# Mutating a minibinder against an Arsenophonus UbiD family decarboxylase domain-containing protein

The surface covered on this target, a UbiD family decarboxylase domain-containing protein from Arsenophonus, combined an N-terminal helix, a second helical patch and a proline-containing loop. It was largely hydrophobic, with several lysines and exposed backbone groups. All structures and binding changes here were predicted by a computational model, not observed.

Target: MWGTMISAKLLEIMQQAKLPVDFVWCSYEAATCWAVIAIDIVKLAALKTHASDFAAQIAQVVFNSHAGYLIPKLILVSNDIDFSDINQVVWALATRSHPARDHFIFPAIKEFPMVPYLNHGDKILGCGGKAIINCLLAEQYDGKMHATTACFQHSYPKSIKNKVLTNWKNYGFR

Starting 80-residue minibinder: SEEEEEEAIEEFFEKVNRALASWLNSDDEDAFERDLEELMDDLFSRVDRDFVIRYARRRRRRGEPDDDTIFLMQILRYRQ

Predicted starting complex, target first:
């Protein structure tokens, strides 16, 4: 319920701001510490923007909202990625995000104190950080989407493991 | 009793979900954190931490992970 309600509110506020968002998914595999934002790449190209300006626009809308207060990281993916499949999200993070140019960091922002990596000093100051990680290709901003590149779901086995995925245990109580 | 402790956890989720829904649709500053702290205080006044840990682990084992199980593990870490 927690992640689902936040996802619905994030989608609402971004669509009201005319951002080209198809869906939002607060990944439970990531302990709701990130939200995957599925972007309509046709509408994205119509904006005639680029990653840094788009991230700034999303940050203004989201991180000033109550829903965005609760979520420290946003991951922007194109709508060819199944955002509910954590393996595809991880693949997009690894292969579609430039480590120097596609990570947009917003330091010293008021942060929800339950975020697990905040230390005691962070909680006293009431501050943390927010990030937007762009996994949209430059060609998708320019409207030069290539069908073969966009079809990773068709050329990559759908989660080789629809088998039981139990990443959840990585951080279990003993 | 175990039934009373399970009921307390279920009531906690209902109250948290109502508080979250109200917060997401409001402009109030910082009220949510105080409300959430009060709800957690109430929960742990009624339920042993060890019971909450076992409850979260049983829920995780019964099926696919869900938001509620993740939230329990987060509050246990936050309130240690």
């Amino acid at each position: 319920m927690w992640g689902t309600m936040i996802s619905a509110k994030l989608l609402e506020i971004m669509q009201q701001a005319k951002l080209p968002v198809d869906f939002v998914w607060c990944s439970y595999e990531a302990a709701t510490c990130w939200a995957v934002i599925a972007i309509d790449i046709v509408k994205l190209a119509a904006l005639k923007t680029h990653a840094s300006d788009f991230a700034a626009q999303i940050a203004q809308v989201v991180f000033n909202s109550h829903a965005g207060y609760l979520i420290p990281k946003l991951i922007l993916v194109s709508n060819d990625i199944d955002f509910s499949d954590i393996n595809q999200v991880v693949w997009a993070l690894a292969t579609r995000s430039h480590p120097a140019r596609d990570h947009f960091i917003f330091p010293a922002i008021k942060e929800f104190p339950m975020v697990p990596y905040l230390n005691h000093g962070d909680k006293i100051l009431g501050c943390g950080g927010k990030a937007i990680i762009n996994c949209l290709l430059a060609e998708q901003y320019d409207g030069k989407m290539h069908a073969t590149t966009a079809c990773f779901q068709h050329s990559y086995p759908k989660s080789i493991k629809n088998k039981v995925l139990t990443n959840w245990k990585n951080y279990g109580f003993r | 009793s175990e039934e009373e402790e399970e009921e307390a956890i279920e009531e906690f989720f209902e109250k948290v979900n109502r508080a979250l829904a109200s917060w997401l649709n409001s402009d109030d500053e910082d009220a949510f954190e105080r409300d959430l702290e009060e709800l957690m205080d109430d929960l742990f006044s009624r339920v042993d931490r060890d019971f909450v840990i076992r409850y979260a682990r049983r829920r995780r084992r019964r099926g696919e992970p869900d938001d509620d199980t993740i939230f329990l593990m987060q509050i246990l870490r936050y309130r240690q």

Initially, binder helix 1 covered target W2, M5 and H66, while helix 2 lay against target Y69 and F112. Helix 4 spanned the target's N-terminus, A31 and M114. Each trial was compared with the best design so far, called the reference.

## Trial 1: N to Q at position 25, D to I at 67, I to V at 75

These mutations, compared with the reference, were predicted to reduce affinity. Binder D67 had hydrogen-bonded to the backbone of target M1, G3 and T4, which an isoleucine side chain cannot do. Binder position 25 also lost its bond to target K9. Those losses probably outweighed V75's closer packing against target M114.

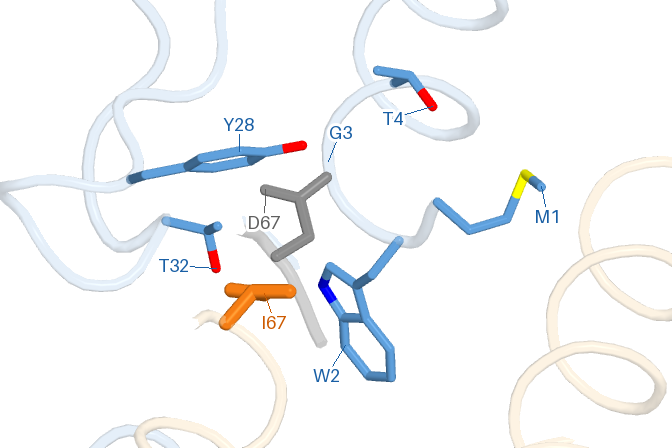
D to I at position 67 near target M1, G3 and T4, with the old side chain gray, the new orange and target residues blue. In every panel, a dashed line is a polar contact in that particular model; the description keeps to bonds found in a majority of the models.

## Trial 2: S to G at position 26, E to L at 33, Q to L at 74

This variant looked like a better binder in the model and became the reference. All three positions gave up hydrogen bonds, but L33 stayed against target F112 and P113, and L74 met target P116. Leucine plausibly suited those nonpolar rings, while binder E29 took over bonding to target Y69.

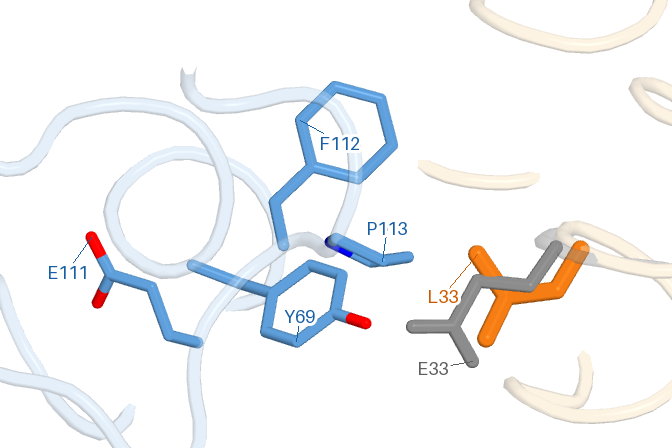
E to L at position 33 beside target Y69, F112 and P113.

## Trial 3: D to A at position 27, L to I at 33

The variant's predicted binding paralleled that of the reference, which was kept. Position 27 only grazed target H66 either way, and isoleucine covered target F112 and P113 as leucine had.

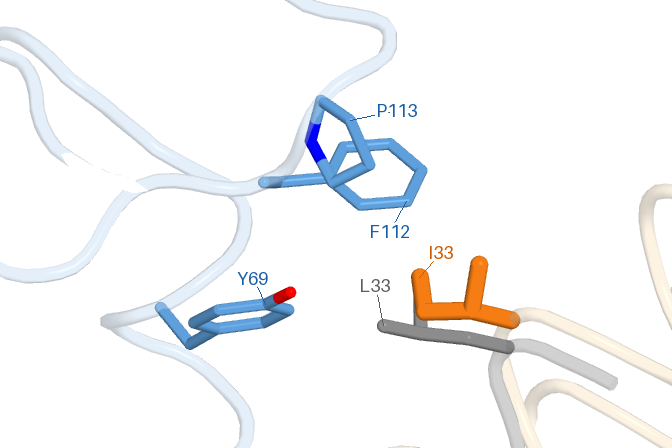
L to I at position 33 beside target F112 and P113.

## Trial 4: E to D at position 29, L to A at 36

This pair was predicted to reduce affinity. Binder E29 had a hydrogen bond to target Y69 and a salt bridge to target K110; aspartate, one carbon shorter, bonded to target H66 instead. Alanine lost L36's contact with target F112. Either shortening could have been responsible.

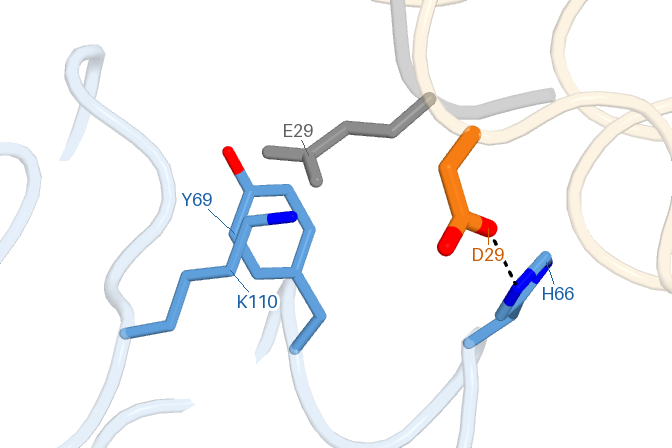
E to D at position 29 among target H66, Y69 and K110.

## Trial 5: L to Q at position 24, R to Q at 77

The modelled variant looked like a worse binder than the reference. Binder L24 had nestled among target M5, K9 and A67. Glutamine bonded to the M5 backbone but packed only against K9, while binder Q77 lost arginine's hydrogen bond to the target P116 backbone. The new bond apparently did not compensate.

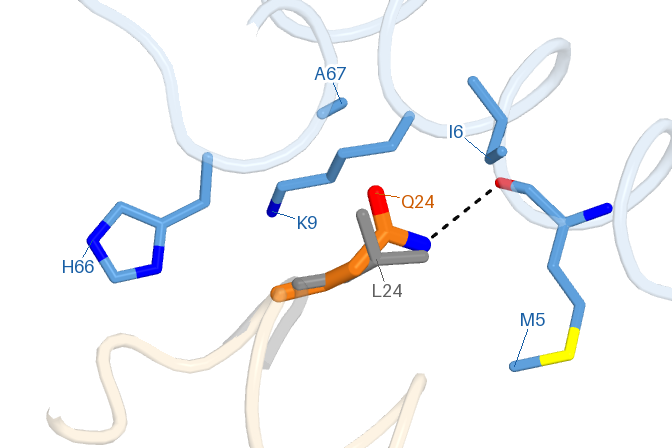
L to Q at position 24 among target M5, K9 and A67.

## Trial 6: N to S at position 17, L to Q at 24, E to F at 29, L to S at 36

Computed binding fell far short of the reference. The model could not place this binder reliably, so its new contacts were unknown. Removing two interface leucines and the charge that paired with target K110 was a plausible cause.

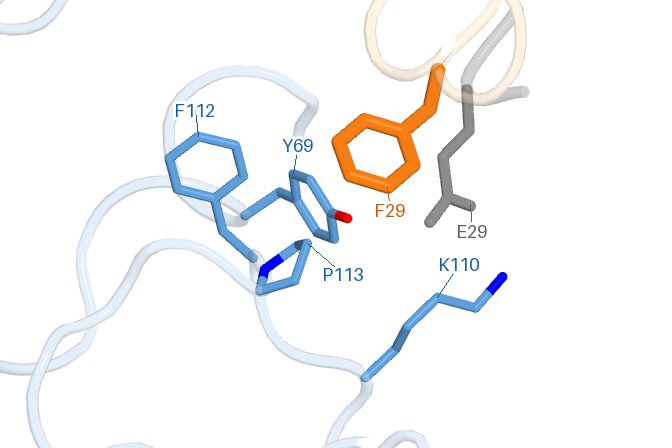
E to F at position 29, with the variant laid onto the earlier pose, near target Y69 and K110.

## Trial 7: M to P at position 40, D to E at 67, F to D at 71

Together these were predicted to weaken binding. Although E67 still bonded to the target's N-terminus, positions 40 and 71 both let go of target M114. Proline may also have strained helix 2, and D71 put a charge against target W2 where an aromatic ring had been.

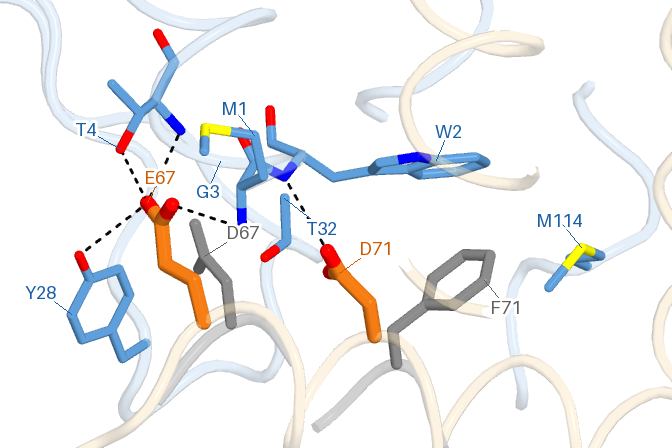
D to E at position 67 and F to D at 71 near target M1, W2, T4 and M114.

## Trial 8: P to Y at position 65, I to A at 70

This variant looked like a better binder in the prediction, and both mutations were carried forward. Proline had only brushed target Y28, whereas tyrosine packed against it. The smaller A70 still touched that ring and may have made room. Elsewhere, binder N17 gained a bond to the target W2 backbone.

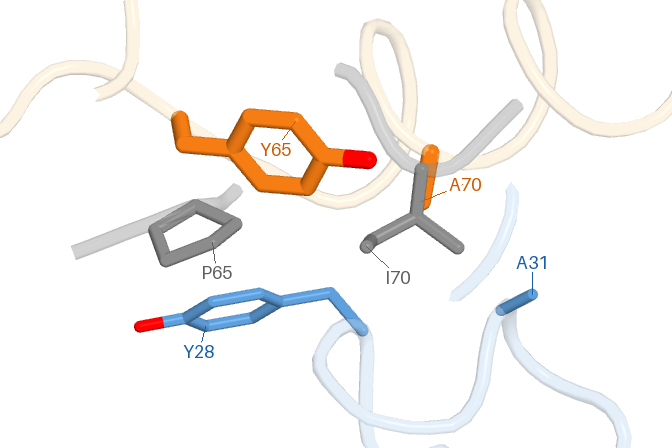
P to Y at position 65 and I to A at 70 near target Y28 and A31, with the old binder laid onto the new pose.

## Trial 9: G to S at position 26, D to Y at 68

The variant underperformed the reference in predicted binding. Binder D68 had hydrogen-bonded to the backbone of target M1 and W2, while tyrosine merely rested on M1. That loss probably mattered more than the backbone bond S26 regained with target H66.

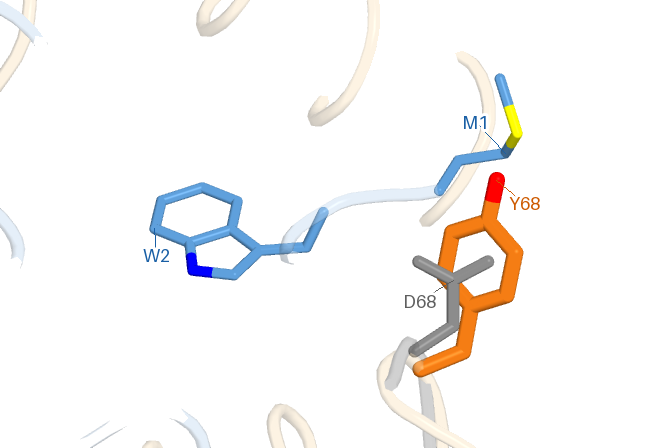
D to Y at position 68 beside target M1 and W2.

## Trial 10: E to D at position 29, I to H at 75

These mutations were predicted to lower affinity. As in trial 4, D29 traded target Y69 and K110 for H66, again suggesting that reach mattered. H75 settled against target M114, but binder M40 and L74 lost contact with it, offering a second explanation.

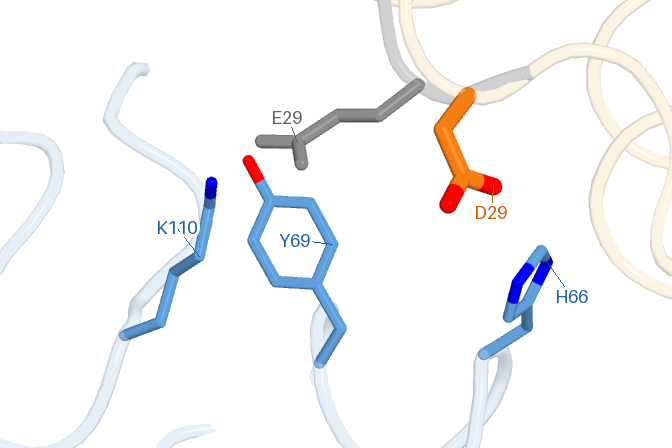
E to D at position 29 near target H66, Y69 and K110.

## Trial 11: V to Y at position 16, N to E at 25, L to I at 33

In the model, this looked like a worse binder, and the contacts did not clearly explain why. Y16 and I33 kept their predecessors' partners, E25 lost only glancing contacts with the target's C-terminus, and binder L24 left target F173. Since I33 had been tolerated in trial 3, the other two mutations seemed likelier causes.

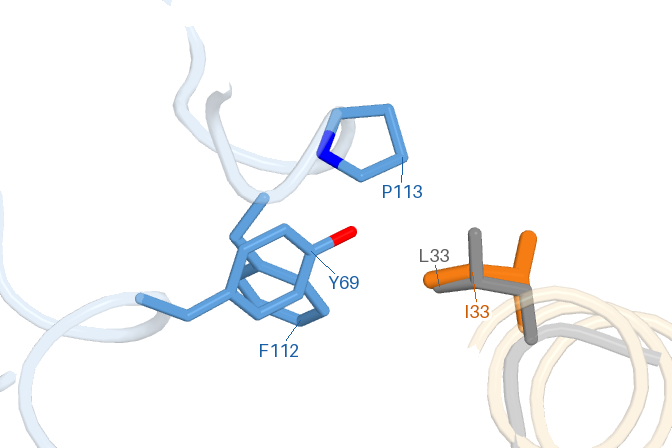
L to I at position 33 near target Y69, F112 and P113.

## Trial 12: V to N at position 16, A to K at 21, E to Y at 29, L to E at 36

Predicted binding fell below that of the reference. Y29 lay against target Y69 and K110 without glutamate's hydrogen bond or salt bridge. E36 lost target F112 and brought a charge up to target M114, probably a poor match. Contacts at positions 16 and 21 changed little.

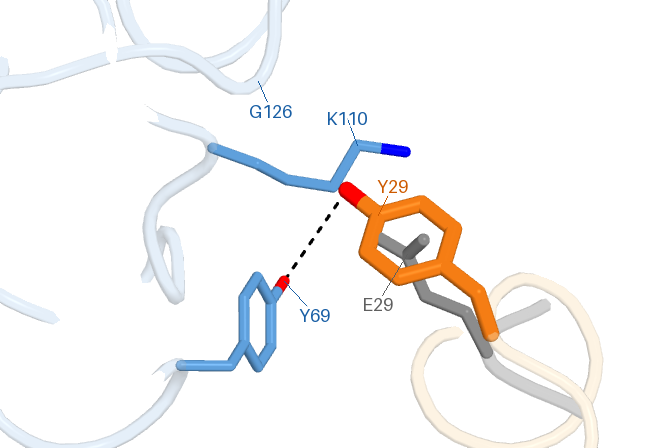
E to Y at position 29 beside target Y69 and K110.

## Trial 13: V to A at position 16, W to F at 23, D to S at 67, L to N at 74

This set was predicted to enhance affinity and became the reference. F23 still covered target H66, Y69 and L70, while A16 largely withdrew from target W2. S67 kept the backbone bond to target G3 but not those to M1 and T4. N74 added a bond to the target A31 backbone, and binder F71 reached target F112. Those gains may have helped, but no mutation could be credited alone.

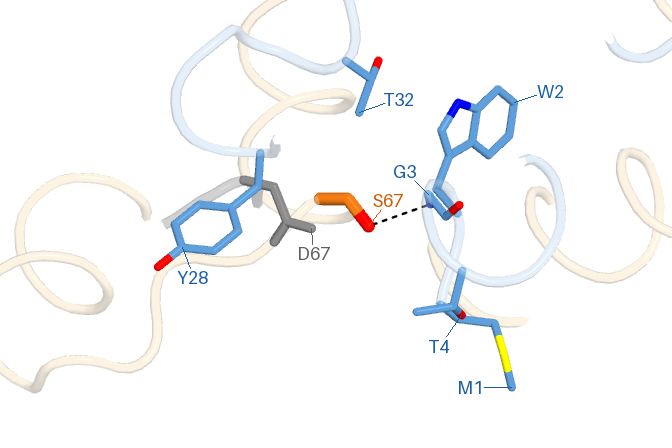
D to S at position 67 near target M1, G3 and T4.

## Trial 14: D to N at position 68, Y to D at 78

The computed variant looked like a far worse binder. Binder Y78 had lain across target P113, M114 and K123, whereas aspartate offered only a salt bridge to K123. Neutral N68 kept the backbone bond to target W2 but lost the one to M1. Both the missing ring and the missing charge near the target's N-terminus may have contributed.

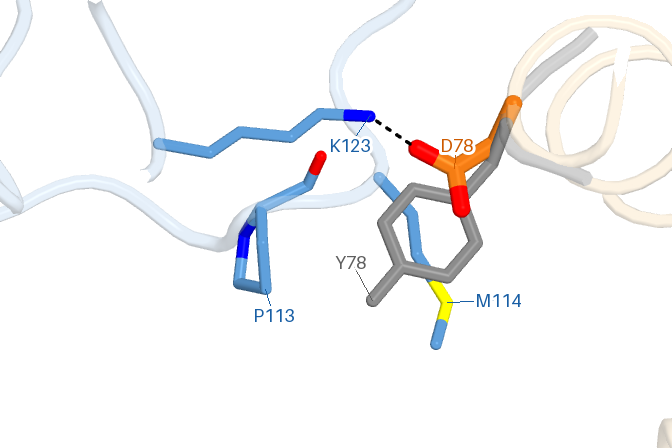
Y to D at position 78 beside target P113, M114 and K123.

## Trial 15: L to E at position 20, G to M at 26, D to N at 27

In predicted binding, this variant underperformed the reference by a wide margin, although M26 and N27 gained hydrogen bonds to target H66. E20 touched target W2, M5 and I6 just as leucine had. The likely problem was chemistry, since burying a carboxylate among nonpolar groups strips its water without providing a partner.

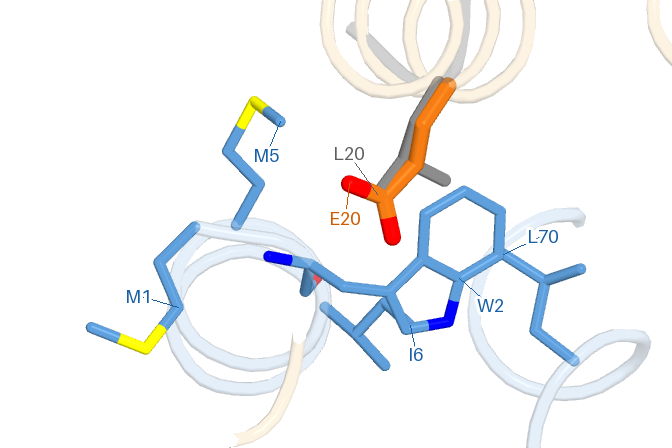
L to E at position 20 among target W2, M5 and I6.

## The final design

The best design came from trial 13 and also carried the mutations of trials 2 and 8, with N replacing L at position 74. It was predicted to bind far better than the start, with a confidently modelled interface.

Final sequence: SEEEEEEAIEEFFEKANRALASFLNGDDEDAFLRDLEELMDDLFSRVDRDFVIRYARRRRRRGEYDSDTAFLMNILRYRQ

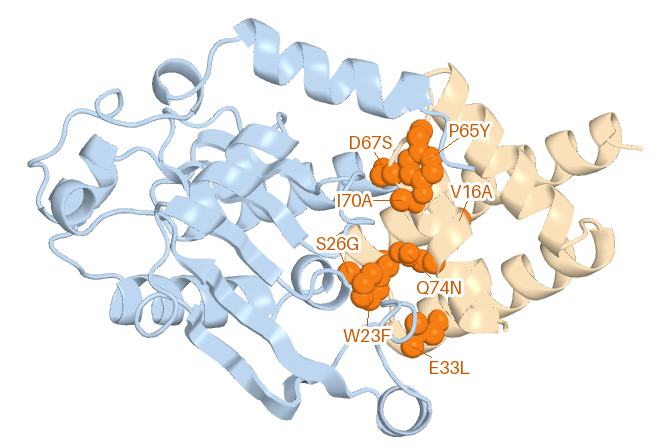
The final complex, with the target pale blue, the binder pale orange and side chains that differ from the start as orange spheres.

## What this target wanted from a binder

The predictions favored a hydrophobic core: binder L20 and L24 on the target's N-terminal helix, F23 and F32 against target L70, and L33, L36, M40, F71 and Y78 along target F112 to M114. They also favored aromatic Y65 against target Y28, paired with a small residue at 70.

The favored polar contacts were a glutamate at 29, long enough to reach target Y69 and K110, and hydrogen bonds to the target backbone from N17, S67, D68, N74 and R77.

Mutations always came in groups, so individual roles remained inferences. With that caveat, the predictions argued against acids at 20, 36, 71 or 78, bulky nonpolar or aromatic residues at 67 or 68, proline within helix 2, and trading hydrophobic packing at 24 or 78 for a polar bond.